# Mutations in a nanobody modelled against a DUF2835 family protein

The starting design was a 126-residue nanobody (VHH), modelled with all three CDR loops against a DUF2835 family protein from an uncultured Shewanella species.

Target sequence: MRTFTFKVNFSYHEFMPFYQGKINNIEVRDREQQVIWINGRHFRPFLTLNGVNGLFKLTLSQRGDIISLNKLE

Starting design: QVQLVESGGGSVQAGGSLRLSCAASGNTSDLVEFGWFRQAPGKEREGVAALTTSGGNTYYADSVKGRFTVSLDNAKNTVYLQMNSLKPEDTALYYCAAGKIGIANEALLAEMYNYWGQGTQVTVSA

Co-folded model of the target and the binder:
């Protein structure tokens, strides 16, 4: 299993294009500066009136399947 | 599930061009990256080119840079590989692949791709 920890800071307005299908991918950078692309819909459970903000942990299988996405802070 | 169907393979002389197509169907909304891979007889499968489904990021193996171009038609859910200045060493079975996660420095690693086509043969004669 592989894990990545990264910060996300999107306003509510900035997030909507990802969900509306106009821009599908969110670019994040982990602590080791790896650039990761993930579909923005995976962050929908964390959306508030202030957007999506926090420290997140992504867990992948060795085949690249998403096992979990958890908000740490 | 996602289905990927490649087409456009064939035989050409060295110096020629071919354009491969890969049509994606099914539940394609989670896909963030498409990749092209190839496998020559007796060799390991290798990444050739990849692109993100948004943002326009592209990646190429050093052996094909300047000769191959990957592109995406989002309206048709179709990814293309334009192969110019073909060489006999480009002869291989070419596979389309799609992934739900992209990692920039691993875009050409097969392990990052969840869905695979059956391949289309490209043969380049001297």
């Amino acid at each position: 299993m592989r894990t990545f920890t990264f910060k996300v800071n999107f306003s509510y307005h900035e997030f909507m294009p990802f969900y509306q299908g106009k821009i599908n991918n969110i670019e994040v950078r982990d602590r080791e500066q790896q650039v990761i692309w993930i579909n923005g819909r995976h962050f929908r459970p964390f959306l508030t009136l202030n957007g999506v903000n926090g420290l997140f942990k992504l867990t992948l299988s060795q085949r690249g399947d998403i096992i979990s996405l958890n908000k740490l802070e | 599930q996602v289905q990927l169907v490649e087409s456009g393979g064939g035989s050409v002389q060295a110096g020629g061009s071919l354009r491969l197509s890969c049509a994606a169907s099914g539940n394609t909304s989670d896909l963030v990256e498409f990749g092209w891979f190839r496998q020559a007889p007796g060799k390991e499968r290798e990444g050739v080119a990849a692109l993100t489904t948004s943002g326009g990021n592209t990646y190429y193996a050093d052996s094909v840079k300047g000769r191959f171009t990957v592109s995406l038609d989002n309206a048709k859910n179709t990814v293309y590989l334009q192969m110019n200045s073909l060489k006999p060493e480009d002869t291989a079975l070419y596979y389309c692949a799609a992934g739900k996660i992209g990692i920039a420095n691993e875009a050409l690693l097969a392990e990052m791709y969840n869905y695979w086509g059956q391949g289309t043969q490209v043969t380049v004669s001297a």

Numbering is sequential along each chain, not by an antibody scheme. In CDR3, G102 and A104 formed backbone hydrogen bonds with target strand residues W37 and V35, I101 and I103 made hydrophobic contacts, and K100 and E106 formed salt bridges with target D65 and R2. CDR1 and CDR2 lay against target N25, W37, N39 and R41. All structures were computed, and every outcome reflects a comparison of predicted interfaces, not a measurement.

Step 1. I101V, E106L and L109R in CDR3 came out behind the starting design in the prediction. V101 kept its hydrophobic neighbours, but L106 gave up the salt bridge to target R2, and R109 brought positive charge near that arginine. Although binder E111 picked up a bridge to R2, the less favourable charges may explain the loss.

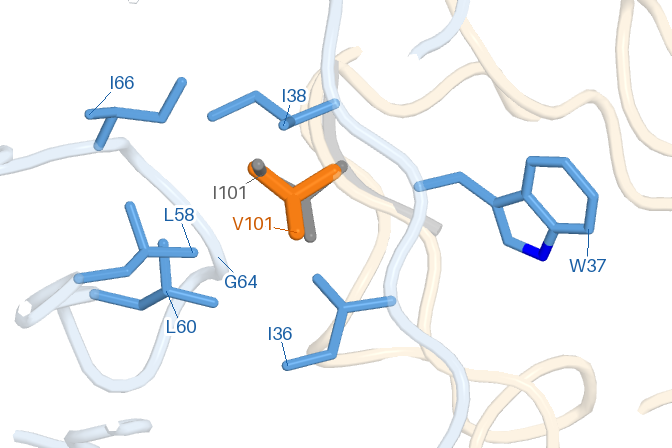
I101V near target I38, L58, L60 and I66, with the old side chain gray, the new one orange and target residues blue. These views use one predicted model apiece and draw its polar contacts as dashes; the text goes by what most predictions agree on, which may be fewer bonds.

Step 2. D30E in CDR1 and T52I in CDR2 gave a predicted gain and became the running best. E30 preserved the salt bridge to target R41, I52 offered target W37 a more hydrophobic surface, and binder I103 gained contact with target I36. Closer nonpolar packing may have helped, but neither mutation was tested alone.

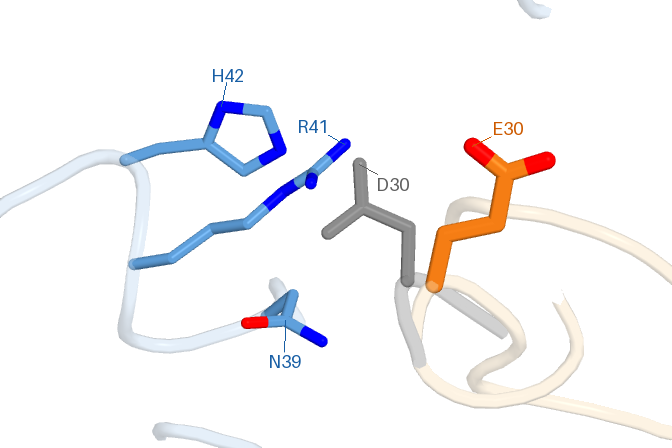
D30E near target N39, R41 and H42.

Step 3. G102P, A104M and E111Q in CDR3 were predicted to destabilize the complex severely, and no reliable binding geometry emerged. Positions 102 and 104 had paired with the backbone of target W37 and V35. Proline lacks an amide hydrogen and restricts the backbone, so it plausibly disrupted that pairing.

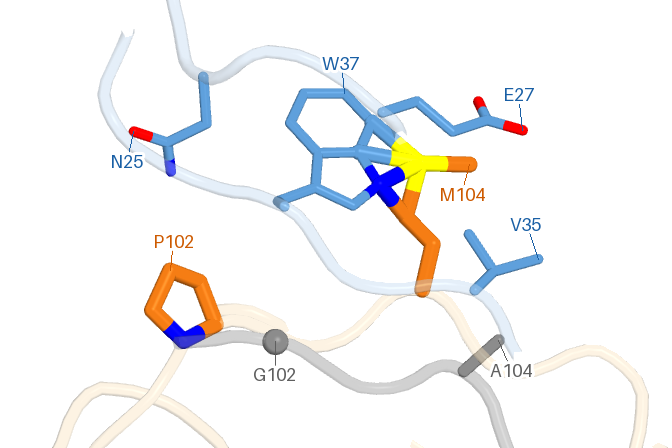
A104M and G102P near target V35 and W37.

Step 4. T53N and S54Y in CDR2 came out about level with the running best and were not kept. N53 still hydrogen-bonded to target N25, now through backbone, while Y54 traded its bond to N25 for contact with target I23. Binder L31 gained a backbone bond to target N24 and E30 lost its salt bridge, so the changes may have cancelled.

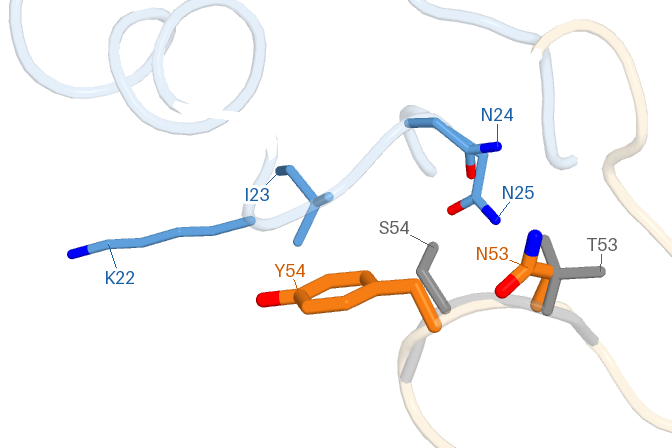
S54Y and T53N beside target K22, I23, N24 and N25.

Step 5. Y59S in CDR2, with G102F and M112E in CDR3, produced a large predicted loss. The model could not place the nanobody with confidence. Y59 and M112 had only grazed the target, which casts suspicion on the bulky ring introduced where G102 had bonded to target W37.

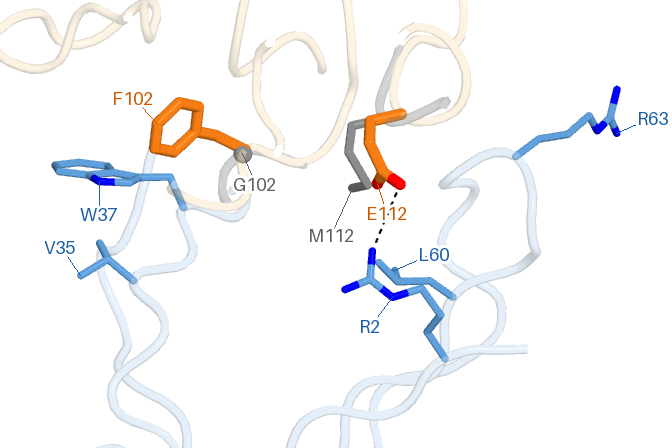
G102F and M112E near target R2, W37 and L60.

Step 6. K100N, A104R and N105G in CDR3 left the prediction essentially unchanged and were not adopted. N100 lost the salt bridge to target D65, and G105 the hydrogen bond to target Q34. R104 approached the like-charged target R29, but kept the backbone bond to target V35 and lay against V35 and W37. Either the lost polar contacts mattered little or this packing compensated.

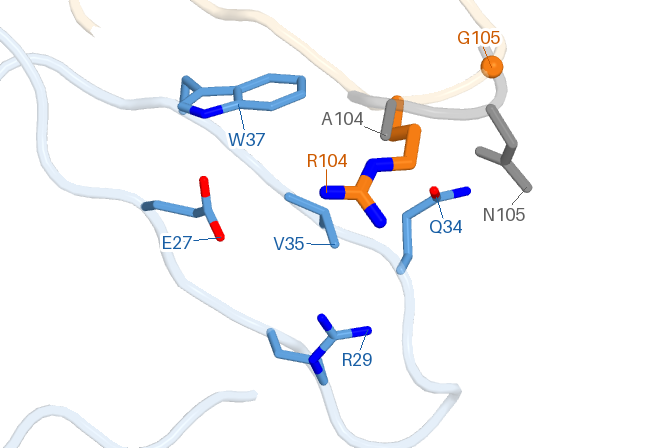
A104R and N105G near target R29, Q34, V35 and W37.

Step 7. S54N in CDR2 and G102R in CDR3 fell behind in the prediction. N54 still bonded to target N25, and R102 kept the backbone bond to target W37 while resting against that residue. However, binder E30, N57 and I103 lost contacts with target R41, W37 and I36, respectively. A side chain at 102 may have shifted how the loops sat.

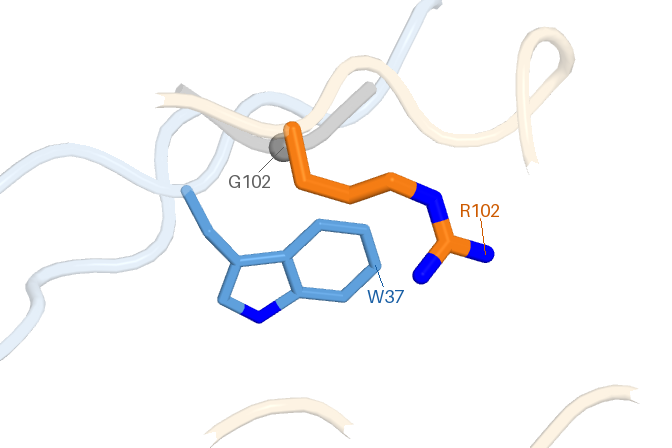
G102R beside target W37.

Step 8. S29F in CDR1, with T53N and S54Y in CDR2, was predicted to stabilize the complex, and this design became the running best. F29 kept the backbone bond to target N39, added one to target N24, and settled against target F18 and N24. Y54 covered target I23 and N24. Because the CDR2 pair was neutral in step 4, S29F made the difference in this background, perhaps by helping to seat CDR1 against the target loop.

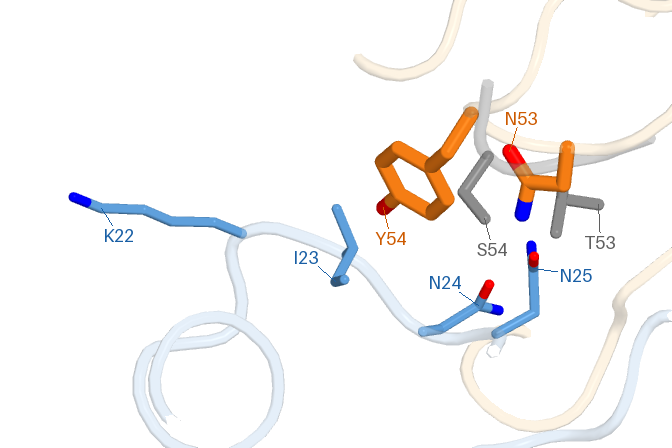
S54Y and T53N beside target K22, I23, N24 and N25.

Step 9. G102N and M112F in CDR3 came out far behind in the prediction. N102 retained the backbone bond to target W37, and F112 made fuller contact with target R2, L60 and G64 than methionine had. Yet binder F29 lost its hold on target F18 and N24, suggesting that added bulk in CDR3 cost contacts in CDR1.

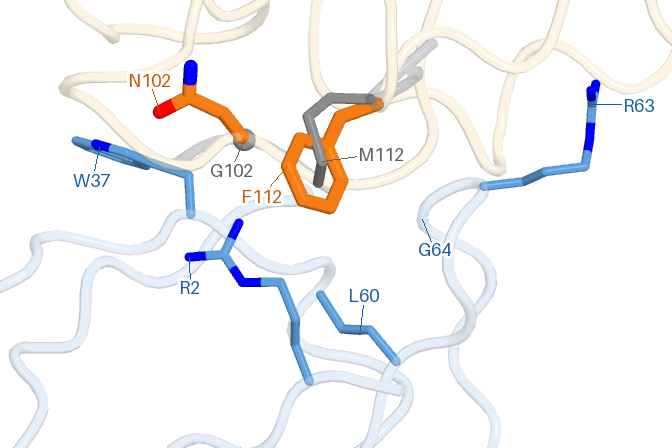
M112F and G102N near target R2, W37, L60 and G64.

Step 10. V32S in CDR1 and I101G in CDR3 brought a large predicted loss, with no dependable model of the complex. V32 had nestled against target N25, W37 and N39, and I101 against target I36, I38 and L60. Removing both branched, nonpolar side chains probably stripped away central packing.

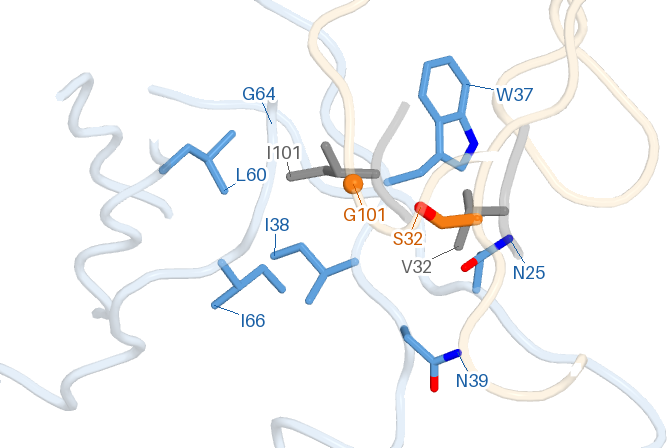
V32S and I101G near target N25, W37, I38 and L60.

Step 11. F29L in CDR1, with I101Q and N114D in CDR3, was predicted to destabilize the complex strongly. The nanobody's placement became uncertain. Q101 would put a polar amide on the hydrophobic patch, D114 would bring negative charge to a position that had bonded to target D65, and L29 removed the aromatic ring. Any of these could have contributed.

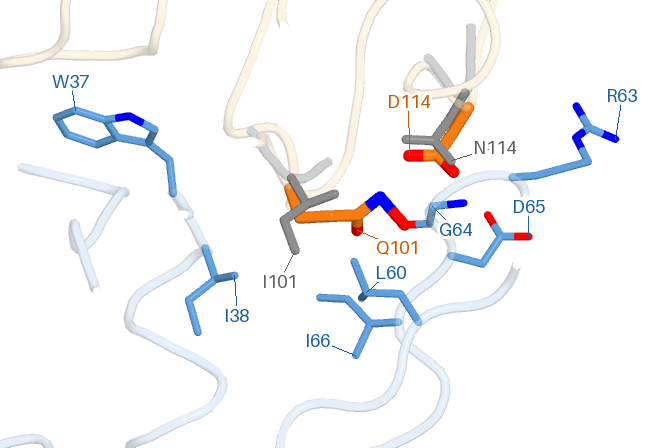
I101Q and N114D near target I38, L60, D65 and I66.

Step 12. E33I in CDR1 and N114Q in CDR3 came out ahead in the prediction and were carried into the running best. The longer Q114 bonded to the backbone of target R63, whereas N114 had bonded to target D65, and binder Y59 gained contact with target W37. Neither residue at 33 touched the target consistently, so the contacts do not settle which mutation helped.

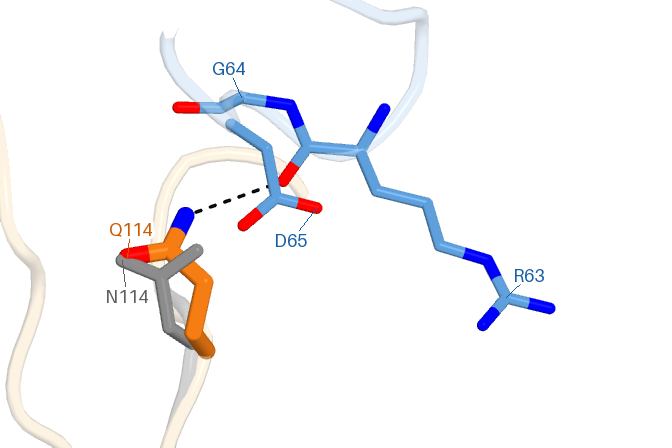
N114Q near target R63, G64 and D65.

Step 13. I52E in CDR2 and N105G in CDR3 resulted in a predicted loss. E52 stayed against target W37 and bonded to target N25, but binder N53 lost its bond there and Y54 slipped off target K22 and N24. G105 gave up the bond to target Q34. Since N105G was part of a neutral set in step 6, the charge beside the tryptophan is the likelier cause.

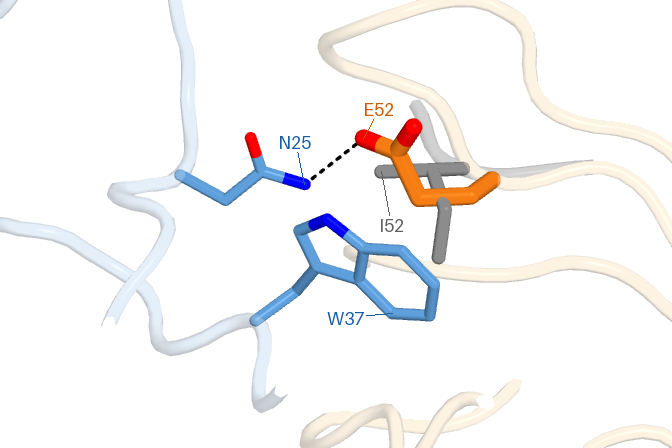
I52E beside target N25 and W37.

Step 14. With I101M, G102S and E106Q in CDR3, the design fell far behind in the prediction and had no well-defined binding mode. These mutations altered the side chain against target I36, L60 and I66, replaced the glycine paired with target W37, and removed the charge facing target R2. Their effects could not be separated.

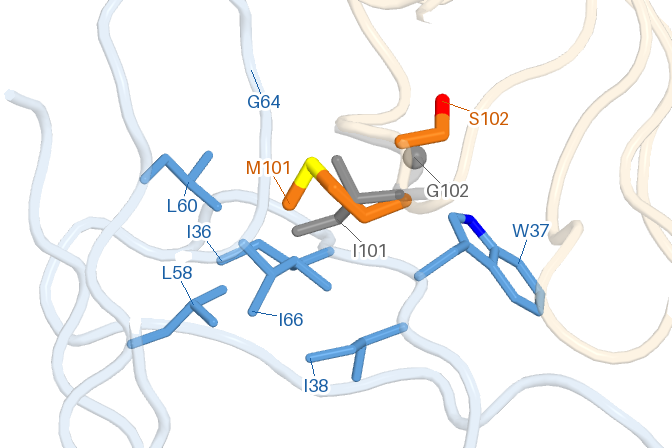
I101M and G102S near target I36, W37, L60 and I66.

Step 15. L31Q in CDR1 and M112Q in CDR3 were predicted to destabilize the complex. L31 had made a backbone bond to target N24 and M112 had rested on target G64, but neither glutamine held a lasting contact. Binder F29 also lost its bond to N24, hinting that L31 helped to shape CDR1.

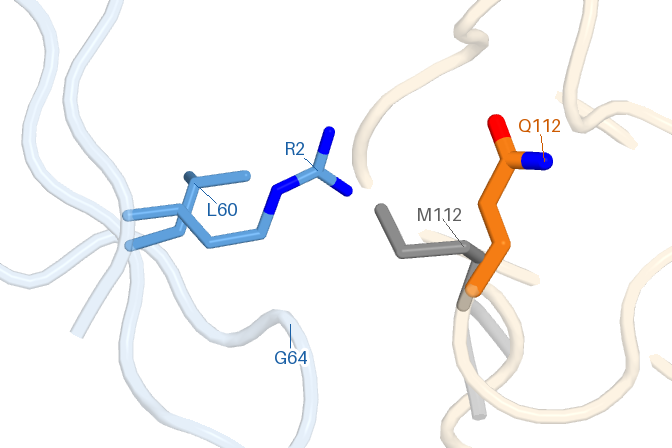
M112Q near target R2, L60 and G64.

Step 16. F29Q and V32L in CDR1 led to a large predicted loss. L32 kept valine's contacts and reached target I38, but Q29 no longer made the backbone bonds to target N24 and N39. Binder L31 and Y54 also lost contacts with target residues 22 to 24. Losing the ring, enlarging residue 32, or both may have displaced the loops.

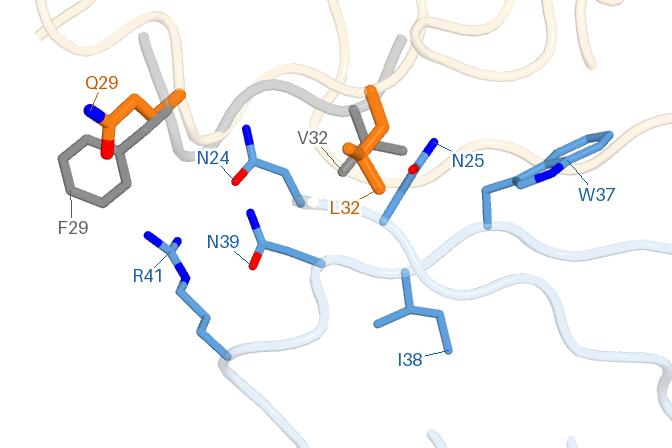
V32L and F29Q near target N24, N25, I38 and N39.

The best design overall came from step 12 and carried S29F, D30E, E33I, T52I, T53N, S54Y and N114Q. It came out far ahead of the start in the prediction, with a confidently modelled interface.

Final design: QVQLVESGGGSVQAGGSLRLSCAASGNTFELVIFGWFRQAPGKEREGVAALINYGGNTYYADSVKGRFTVSLDNAKNTVYLQMNSLKPEDTALYYCAAGKIGIANEALLAEMYQYWGQGTQVTVSA

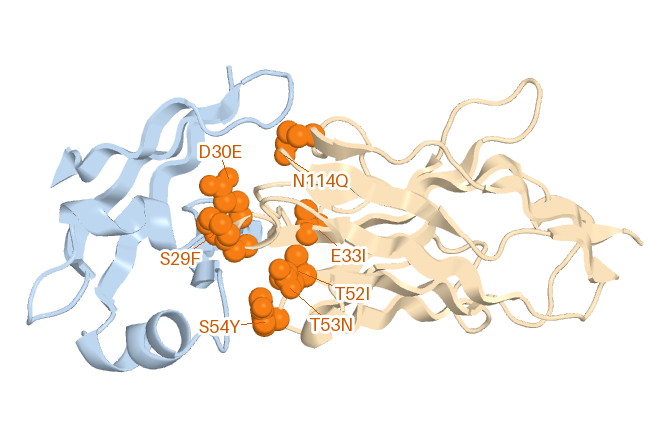
The final complex, with the target pale blue, the binder pale orange and side chains that differ from the start as orange spheres.

The predictions favour a binder whose CDR3 pairs with the target backbone at V35 and W37, with glycine at 102, isoleucine at 101 against target I36, L60 and I66, and I103 against target F4 and I36. Every design that replaced I101 or G102 fell behind, though always alongside other mutations. Target W37 appears to suit uncharged neighbours such as binder V32, I52 and Y59. Around target residues 22 to 25, the predictions favour aromatic F29, accompanied by Y54, with backbone bonds from positions 29, 31 and 53. At the edge, they favour acidic E106 facing target R2, with M112 and Q114 beside target G64 and R63. They weigh against any side chain at 102, polar or smaller residues at 101, charge at 52, and like charges facing target R2 or D65.